# Designing a minibinder against a DUF1822 family protein

The target is a DUF1822 family protein from Cyanobacteriota.

Target sequence: MKPKFKTLEAWHQAELLMQPALIRLVDNIRSQVEPTDWKATYEEVQTPIPGYVLCLERNGEQHQFDLWEMCYKICFRDYTPTHAPGETTEVDIDTSLIEAETGEVAWQELEVKAKRVVTEVLAGLKLGTMSLD

Starting binder: MSRKSFIFLFVLIFLAESELPNDKDAIAALKSTLKKAEEMQKEDPNNPYIARLISRIKKKIKELEERVRNQ

A model of the two together, with the target as the first chain:
């Protein structure tokens, strides 16, 4: 998915949030995966945009998660993944992650949301499908 | 390259691929991203990912500037 921002202000807010969100996302993935039986690797991908896919493997069971999609779940309000990975989608910034008075990152809110997003992704594995080809 | 610098490169790639409905705003956003990518290139001049990013941003700016001139 390629995000389309409604305004230049929203684009600047995404610029503010994306690096902090990605840092907190990767740290939360490591901390939540480390105590499990899952083997985590990152694979570089070029479509729809250059990025990484998180690959979790356990006893022949494999699951893949787009790192950008997880960032979108953090940074955007009410983000729902699409089935069309090259599709352009209008997005809204989760402004609860930005301090209204200073315009700076709300670090505690960001940490809470990043942790929740990773927890939800990993909880989905218990309901997920077997992937054997 | 540090882990933090690597993450920043991918954020710039994301910003370069995102869209704005107003072409003049999109040009302004891309020029800001280009400046940051060029600053990264000074610190890591042989990085092919940074070079590709810069080339792609310049191409997008040219296409948008041409579209704005034709309106």
């Amino acid at each position: 998915m390629k995000p389309k921002f409604k305004t230049l202000e929203a684009w600047h807010q995404a610029e503010l949030l994306m690096q902090p969100a990605l840092i907190r996302l990767v740290d939360n993935i490591r901390s939540q995966v480390e105590p499990t039986d899952w083997k985590a690797t990152y694979e570089e991908v070029q479509t729809p945009i250059p990025g990484y896919v998180l690959c979790l493997e356990r006893n022949g069971e494999q699951h893949q998660f787009d790192l950008w999609e997880m960032c979108y779940k953090i940074c955007f309000r009410d983000y729902t993944p699409t089935h069309a990975p090259g599709e352009t989608t209008e997005v809204d910034i989760d402004t609860s992650l930005i301090e209204a008075e200073t315009g700076e990152v709300a670090w505690q809110e960001l940490e809470v949301k990043a942790k929740r997003v990773v927890t939800e992704v990993l909880a989905g594995l218990k309901l997920g499908t077997m992937s054997l080809d | 390259m540090s882990r933090k610098s690597f993450i920043f490169l991918f954020v710039l790639i994301f910003l370069a691929e995102s869209e704005l409905p107003n072409d003049k705003d999109a040009i302004a956003a891309l020029k800001s991203t280009l400046k940051k990518a060029e600053e990264m290139q000074k610190e890591d001049p042989n990085n092919p990912y940074i070079a590709r990013l810069i080339s792609r941003i310049k191409k997008k700016i040219k296409e948008l500037e041409e579209r704005v001139r034709n309106q």

All structures and binding outcomes here are predicted by computer, not measured in a laboratory.

## The first helix and its surroundings

With the starting binder as the template, what does swapping Y to L at position 49 do?

Result: The design ranks about the same. Y49, in the binder's third helix, only grazes target E44, and leucine finds no lasting partner, so little seems at stake.

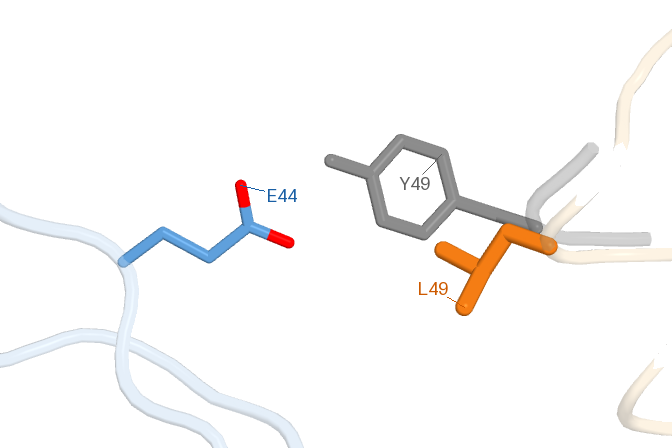
Y to L at position 49 near target E44, with the old side chain gray, the new one orange and target residues blue. Throughout, dashed lines are the polar contacts of just the one model drawn; the text counts only contacts that most of the models share.

What about F to Q at position 10, in the first helix?

Result: Predicted binding hardly changes. The ring lies against target P50, G51, Y52 and W68. Glutamine keeps W68 and hydrogen-bonds to the P50 backbone, perhaps offsetting the lost packing.

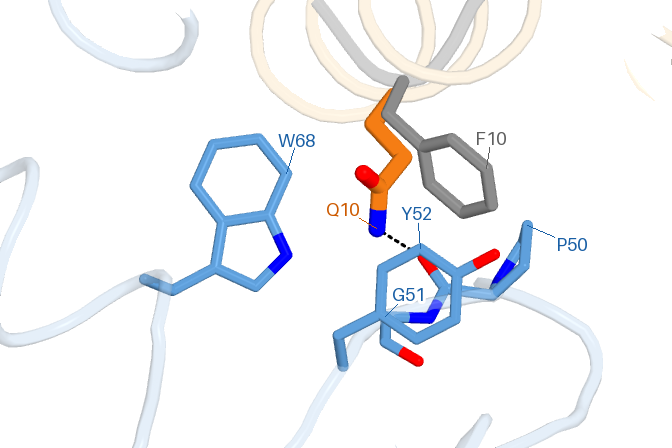
F to Q at position 10, with target P50, G51, Y52 and W68.

How do F to W at position 10, F to M at position 14 and A to Y at position 29 fare together?

Result: The ranking holds roughly level. Binder W10 adds target E44, and binder Y29 reaches target H12 and hydrogen-bonds to E15, but position 14 loses target F5 and Y72. Gains and losses may cancel.

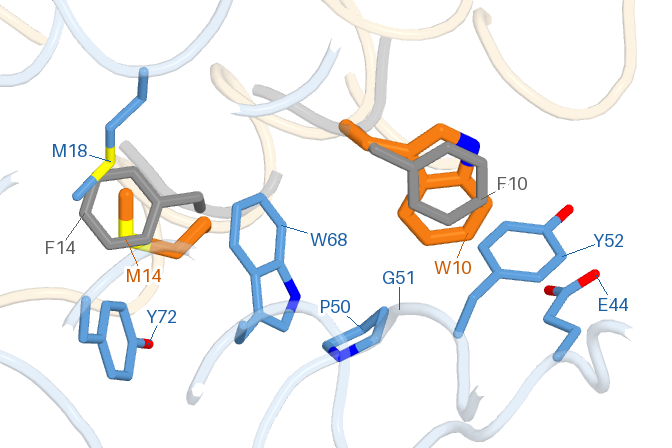
F to M at position 14 and F to W at position 10, with target M18, E44, W68 and Y72.

Does I to V at position 7 matter?

Result: It ranks much like the template. The shorter side chain keeps target L22 and trades I23 for Q19, apparently preserving enough nonpolar contact.

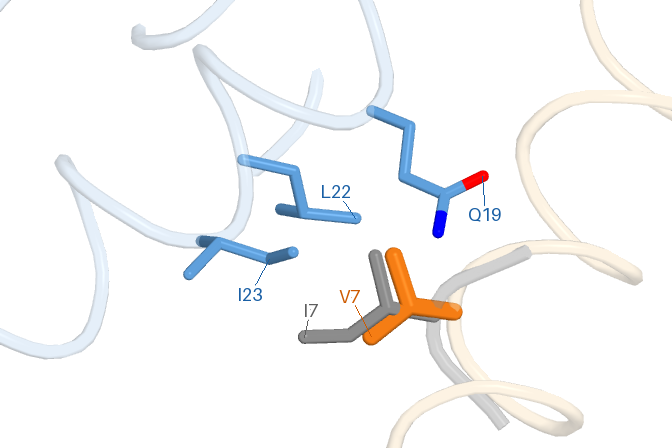
I to V at position 7, with target Q19, L22 and I23.

What follows from F to I at position 10, A to N at position 29 and Y to E at position 49?

Result: The design is predicted to bind worse. Binder I10 leaves target P50 and G51 for L22 and L67, while position 29 still meets target W11. Binder E49 brings negative charge near target E44, and binder E17 loses its salt bridge to target K2. Charge may explain the decline, but no swap is isolated.

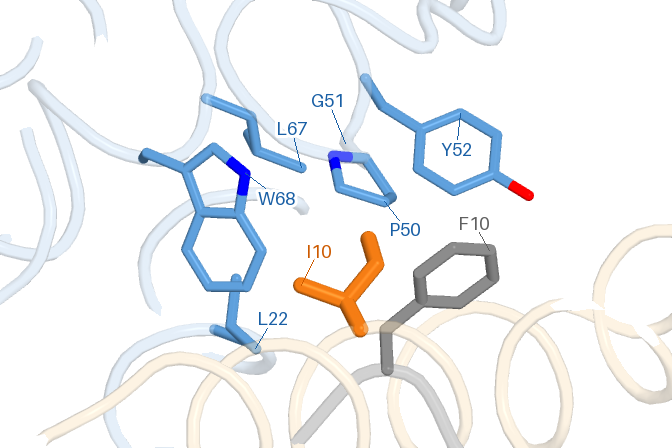
F to I at position 10, with target L22, P50, Y52, L67 and W68.

How does D to Y at position 25, in the second helix, compare?

Result: It ranks worse. Both side chains touch target L8, but in the binder's loop, L20 loses target F5 and T7, and P21 loses target K4. The new residue may unsettle that loop.

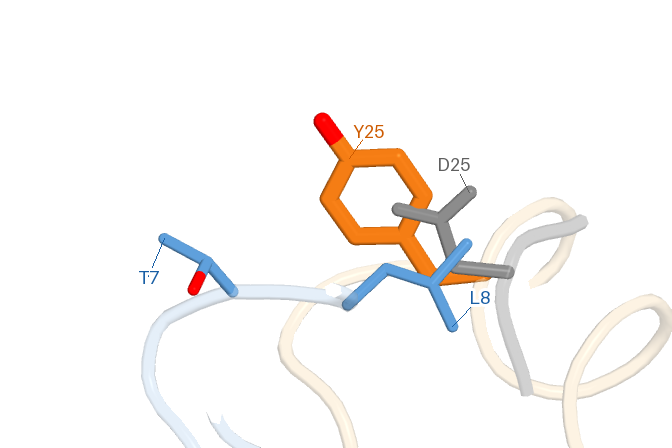
D to Y at position 25, with target T7 and L8.

What happens with F to E at position 8, in the first helix?

Result: The design ranks better and becomes the template. The ring rests on target Q19, whereas glutamate has no persistent partner. Binder I7 now meets Q19, and binder F10 leaves target G51 and gains L22 and L67. The benefit may be indirect, through resettling of the helix against nonpolar residues.

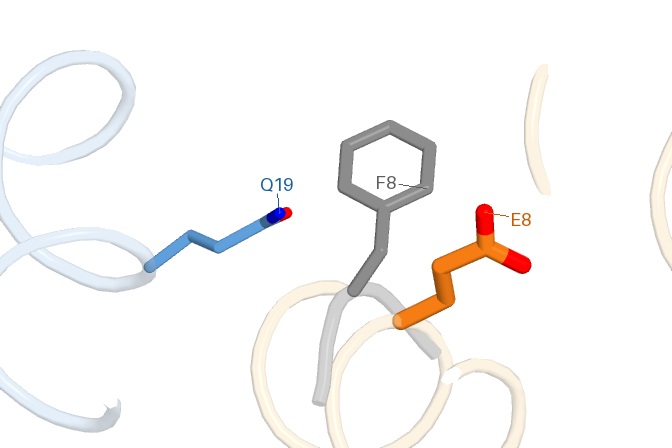
F to E at position 8, with target Q19.

## The surface around target W68 and P50

With binder E8 in place, what does F to Q at position 10 do?

Result: This time it ranks worse. In this template the ring contacts target L22, L67, W68 and C71, and glutamine retains only W68, without its earlier backbone hydrogen bond. A swap's cost seems to depend on its surroundings.

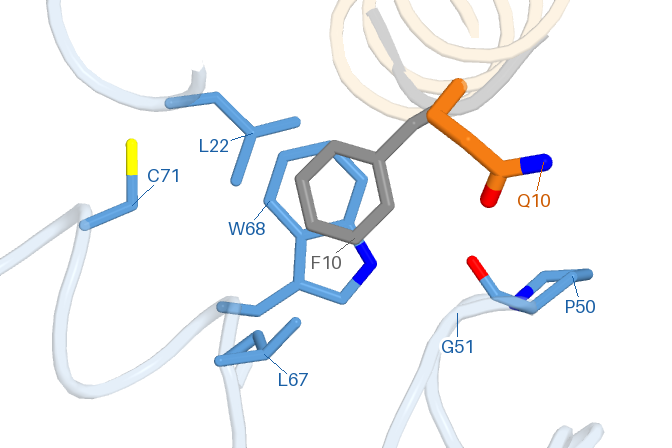
F to Q at position 10, with target L22, L67, W68 and C71.

Does Y to R at position 49 change the prediction?

Result: The design is predicted to bind about as well. Arginine exchanges tyrosine's contact with target P50 for a salt bridge with E44. Such charge pairs often gain little because water competes for both partners.

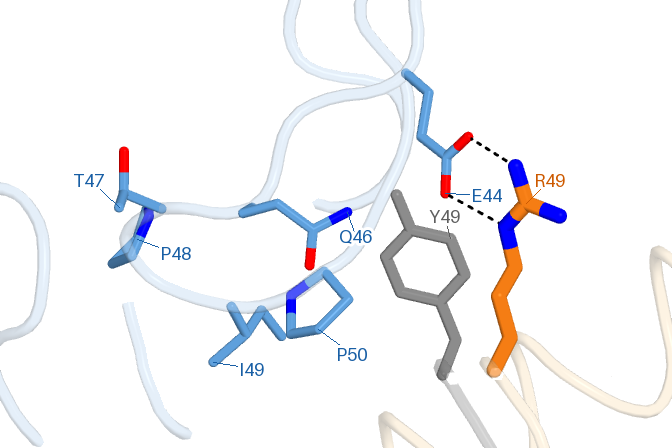
Y to R at position 49, with target E44 and P50.

What comes of L to M at position 15, E to L at position 19 and R to M at position 52?

Result: Together they rank worse. Position 15 keeps target W11 and E15, and position 52 still lacks a regular partner. Binder L19 preserves the backbone hydrogen bonds to target P3 and F5 but loses the hydrogen bond to T88, a possible cause that is not tested alone.

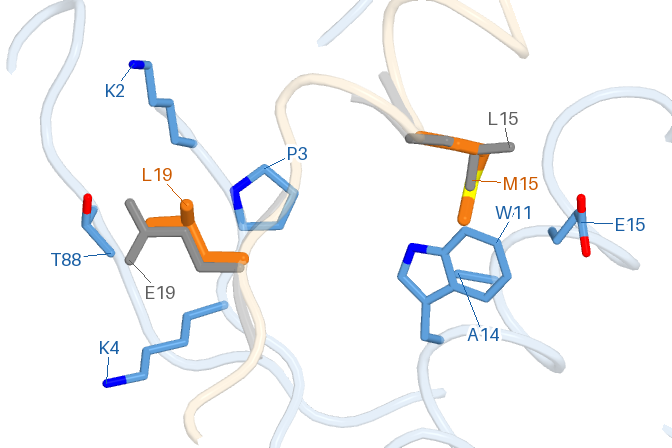
E to L at position 19 and L to M at position 15, with target K4, W11, E15 and T88.

How about F to Y at position 10, L to V at position 15 and Y to L at position 49?

Result: This design is predicted to bind far worse. Binder Y10 hydrogen-bonds to target E44 and moves from L22, L67 and C71 toward P50, G51 and Y52. Position 15 keeps its partners with a smaller side chain, and position 49 loses target P50. These contacts do not clearly explain so large a drop.

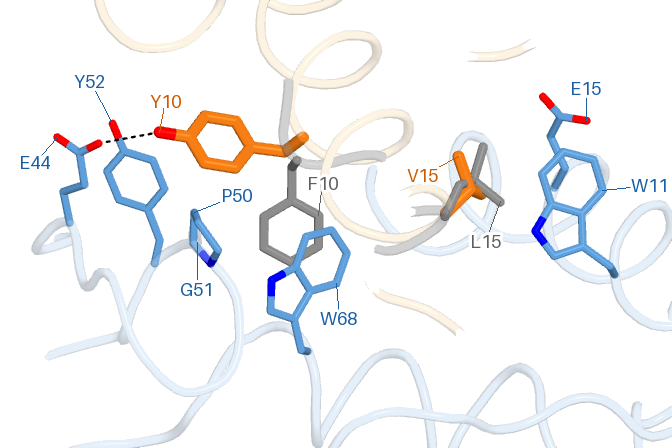
F to Y at position 10 and L to V at position 15, with target W11, E15, E44, Y52 and W68.

What does adding a hydroxyl, F to Y at position 14, do?

Result: The design ranks worse. Phenylalanine nestles among target P3, F5, A14, M18, W68, Y72 and F76, while tyrosine keeps only W68 and Y72. This largely nonpolar pocket probably accommodates the hydroxyl poorly.

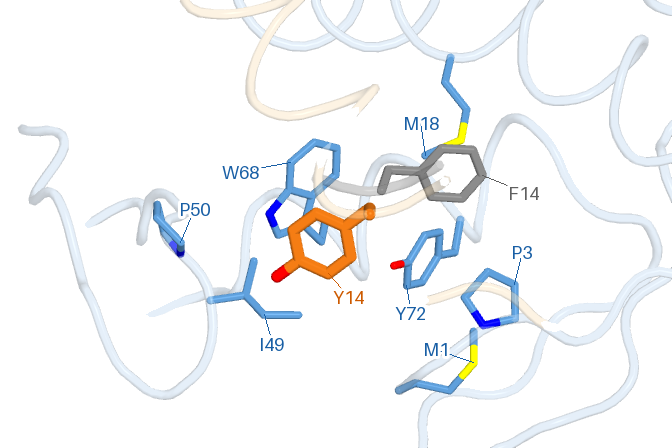
F to Y at position 14, with target P3, M18, W68 and Y72.

## The binder's loop and its flanking helices

Where do F to R at position 10, S to V at position 18 and M to L at position 40 leave the design?

Result: It ranks about level with the template, which stays. Binder R10 keeps target W68 and hydrogen-bonds to the P50 backbone, but loses L22, L67 and C71. Binder V18 replaces a hydrogen bond to target W11 with packing and adds P3, possibly compensating. Position 40 makes no lasting contact either way.

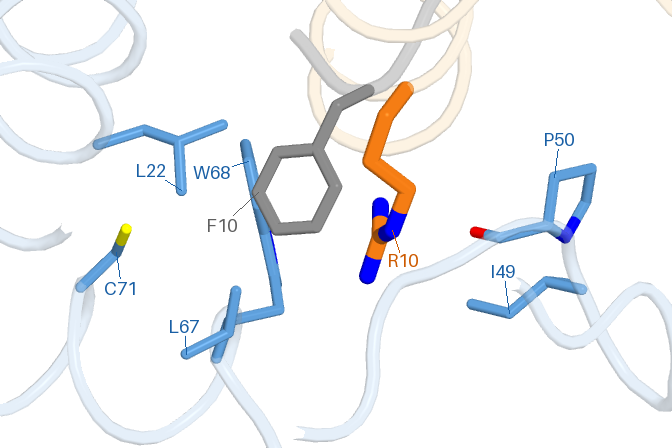
F to R at position 10, with target L22, P50, L67 and W68.

What is the effect of F to M at position 6, P to K at position 21 and A to N at position 29?

Result: Predicted binding is worse. Positions 6 and 29 keep target Y52 and W11, respectively. Binder K21 gains a backbone hydrogen bond with target F5 but loses K6, and binder S18 loses its hydrogen bond to target W11. Removing proline may loosen the loop, though any of the swaps could contribute.

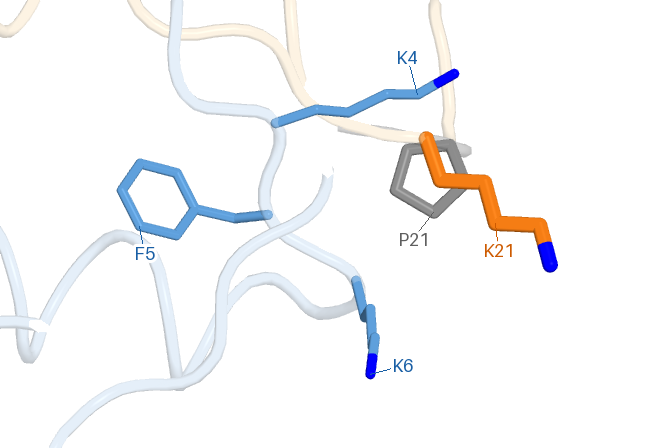
P to K at position 21, with target K4, F5 and K6.

How does the design respond to L to Y at position 20?

Result: It ranks far worse. Leucine fits among target F5, T7, L8 and W11. Tyrosine hydrogen-bonds to W11 but loses T7 and L8, while binder S18 loses its own bond to W11. The larger ring probably fits this site poorly.

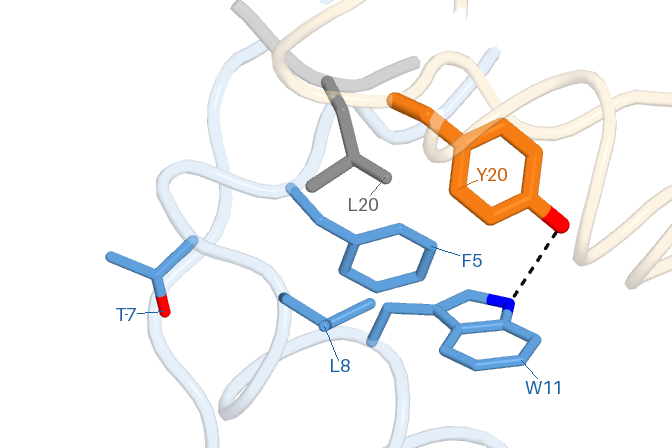
L to Y at position 20, with target F5, T7, L8 and W11.

What about D to G at position 25?

Result: The design is predicted to bind worse. Glycine scarcely reaches target L8, and binder L20 and P21 lose the same contacts as with tyrosine here. Since both larger and smaller residues do this, aspartate may help position the loop.

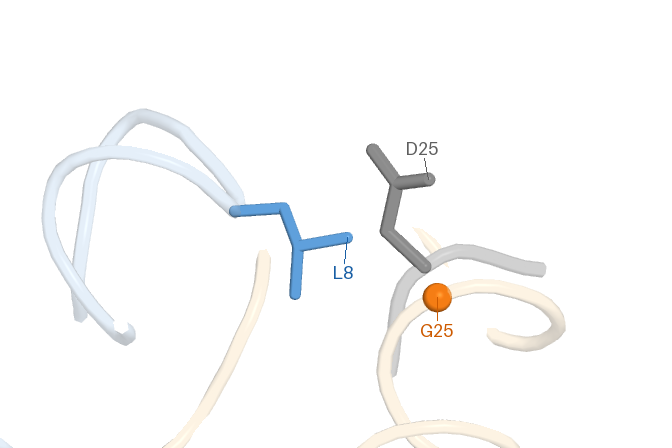
D to G at position 25, with target L8.

What do K to E at position 4, F to Q at position 10 and S to V at position 18 do together?

Result: The design ranks better, and all three swaps enter the template. Position 4, previously without a steady partner, brushes target Q19. Binder Q10 trades target L22, L67 and C71 for Y52 while keeping W68. Binder V18 keeps target F5 and adds P3, giving up the hydrogen bond to W11. Because glutamine alone ranks worse on the same template, E4, V18 or both probably account for the difference.

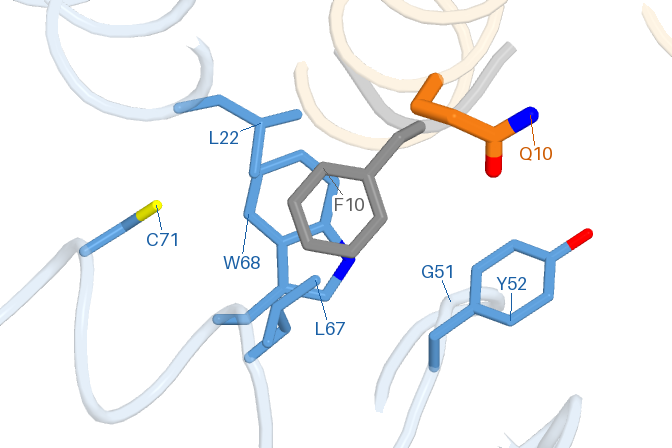
F to Q at position 10, with target L22, Y52, L67 and W68.

## The whole interface

That design is the best overall and ranks far better than the start, carrying binder E4, E8, Q10 and V18 in a confidently predicted complex.

Final binder: MSRESFIELQVLIFLAEVELPNDKDAIAALKSTLKKAEEMQKEDPNNPYIARLISRIKKKIKELEERVRNQ

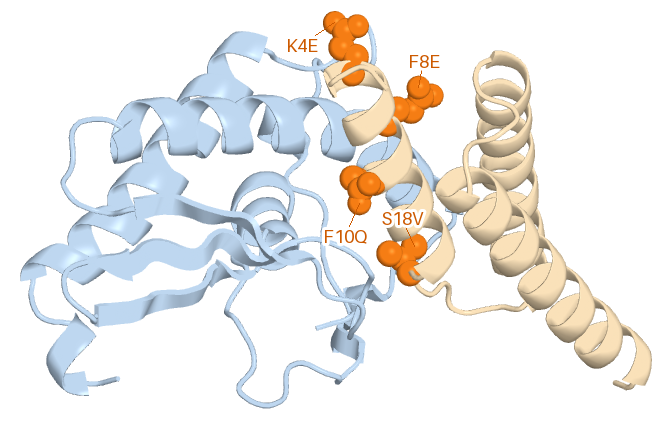
The whole final complex, with the target pale blue, the binder pale orange and side chains that differ from the start as orange spheres.

The predictions favor a largely nonpolar face on the binder's first helix, with F14 in the pocket around target M18, W68 and Y72, supported by binder F6, I7, V11, I13 and L15. Position 8 prefers glutamate to phenylalanine. Position 10 always meets target W68, but whether it accepts a polar side chain depends on the other swaps. Binder R3, E17 and K36 form modelled salt bridges with target D27, K2 and E15, respectively.

In and beside the loop, the favored design places binder V18 against target P3 and F5, binder L20 against target W11 and binder D25 against target L8. It also keeps binder P21 and E19, the latter hydrogen-bonded to the target's backbone and T88, although positions 18, 19 and 21 are tested only in combinations.

The predictions argue against tyrosine at binder positions 14 and 20, against tyrosine or glycine at 25 and, less certainly, against negative charge near target E44. A new hydrogen bond or salt bridge does not by itself ensure better predicted binding, especially when existing packing is lost.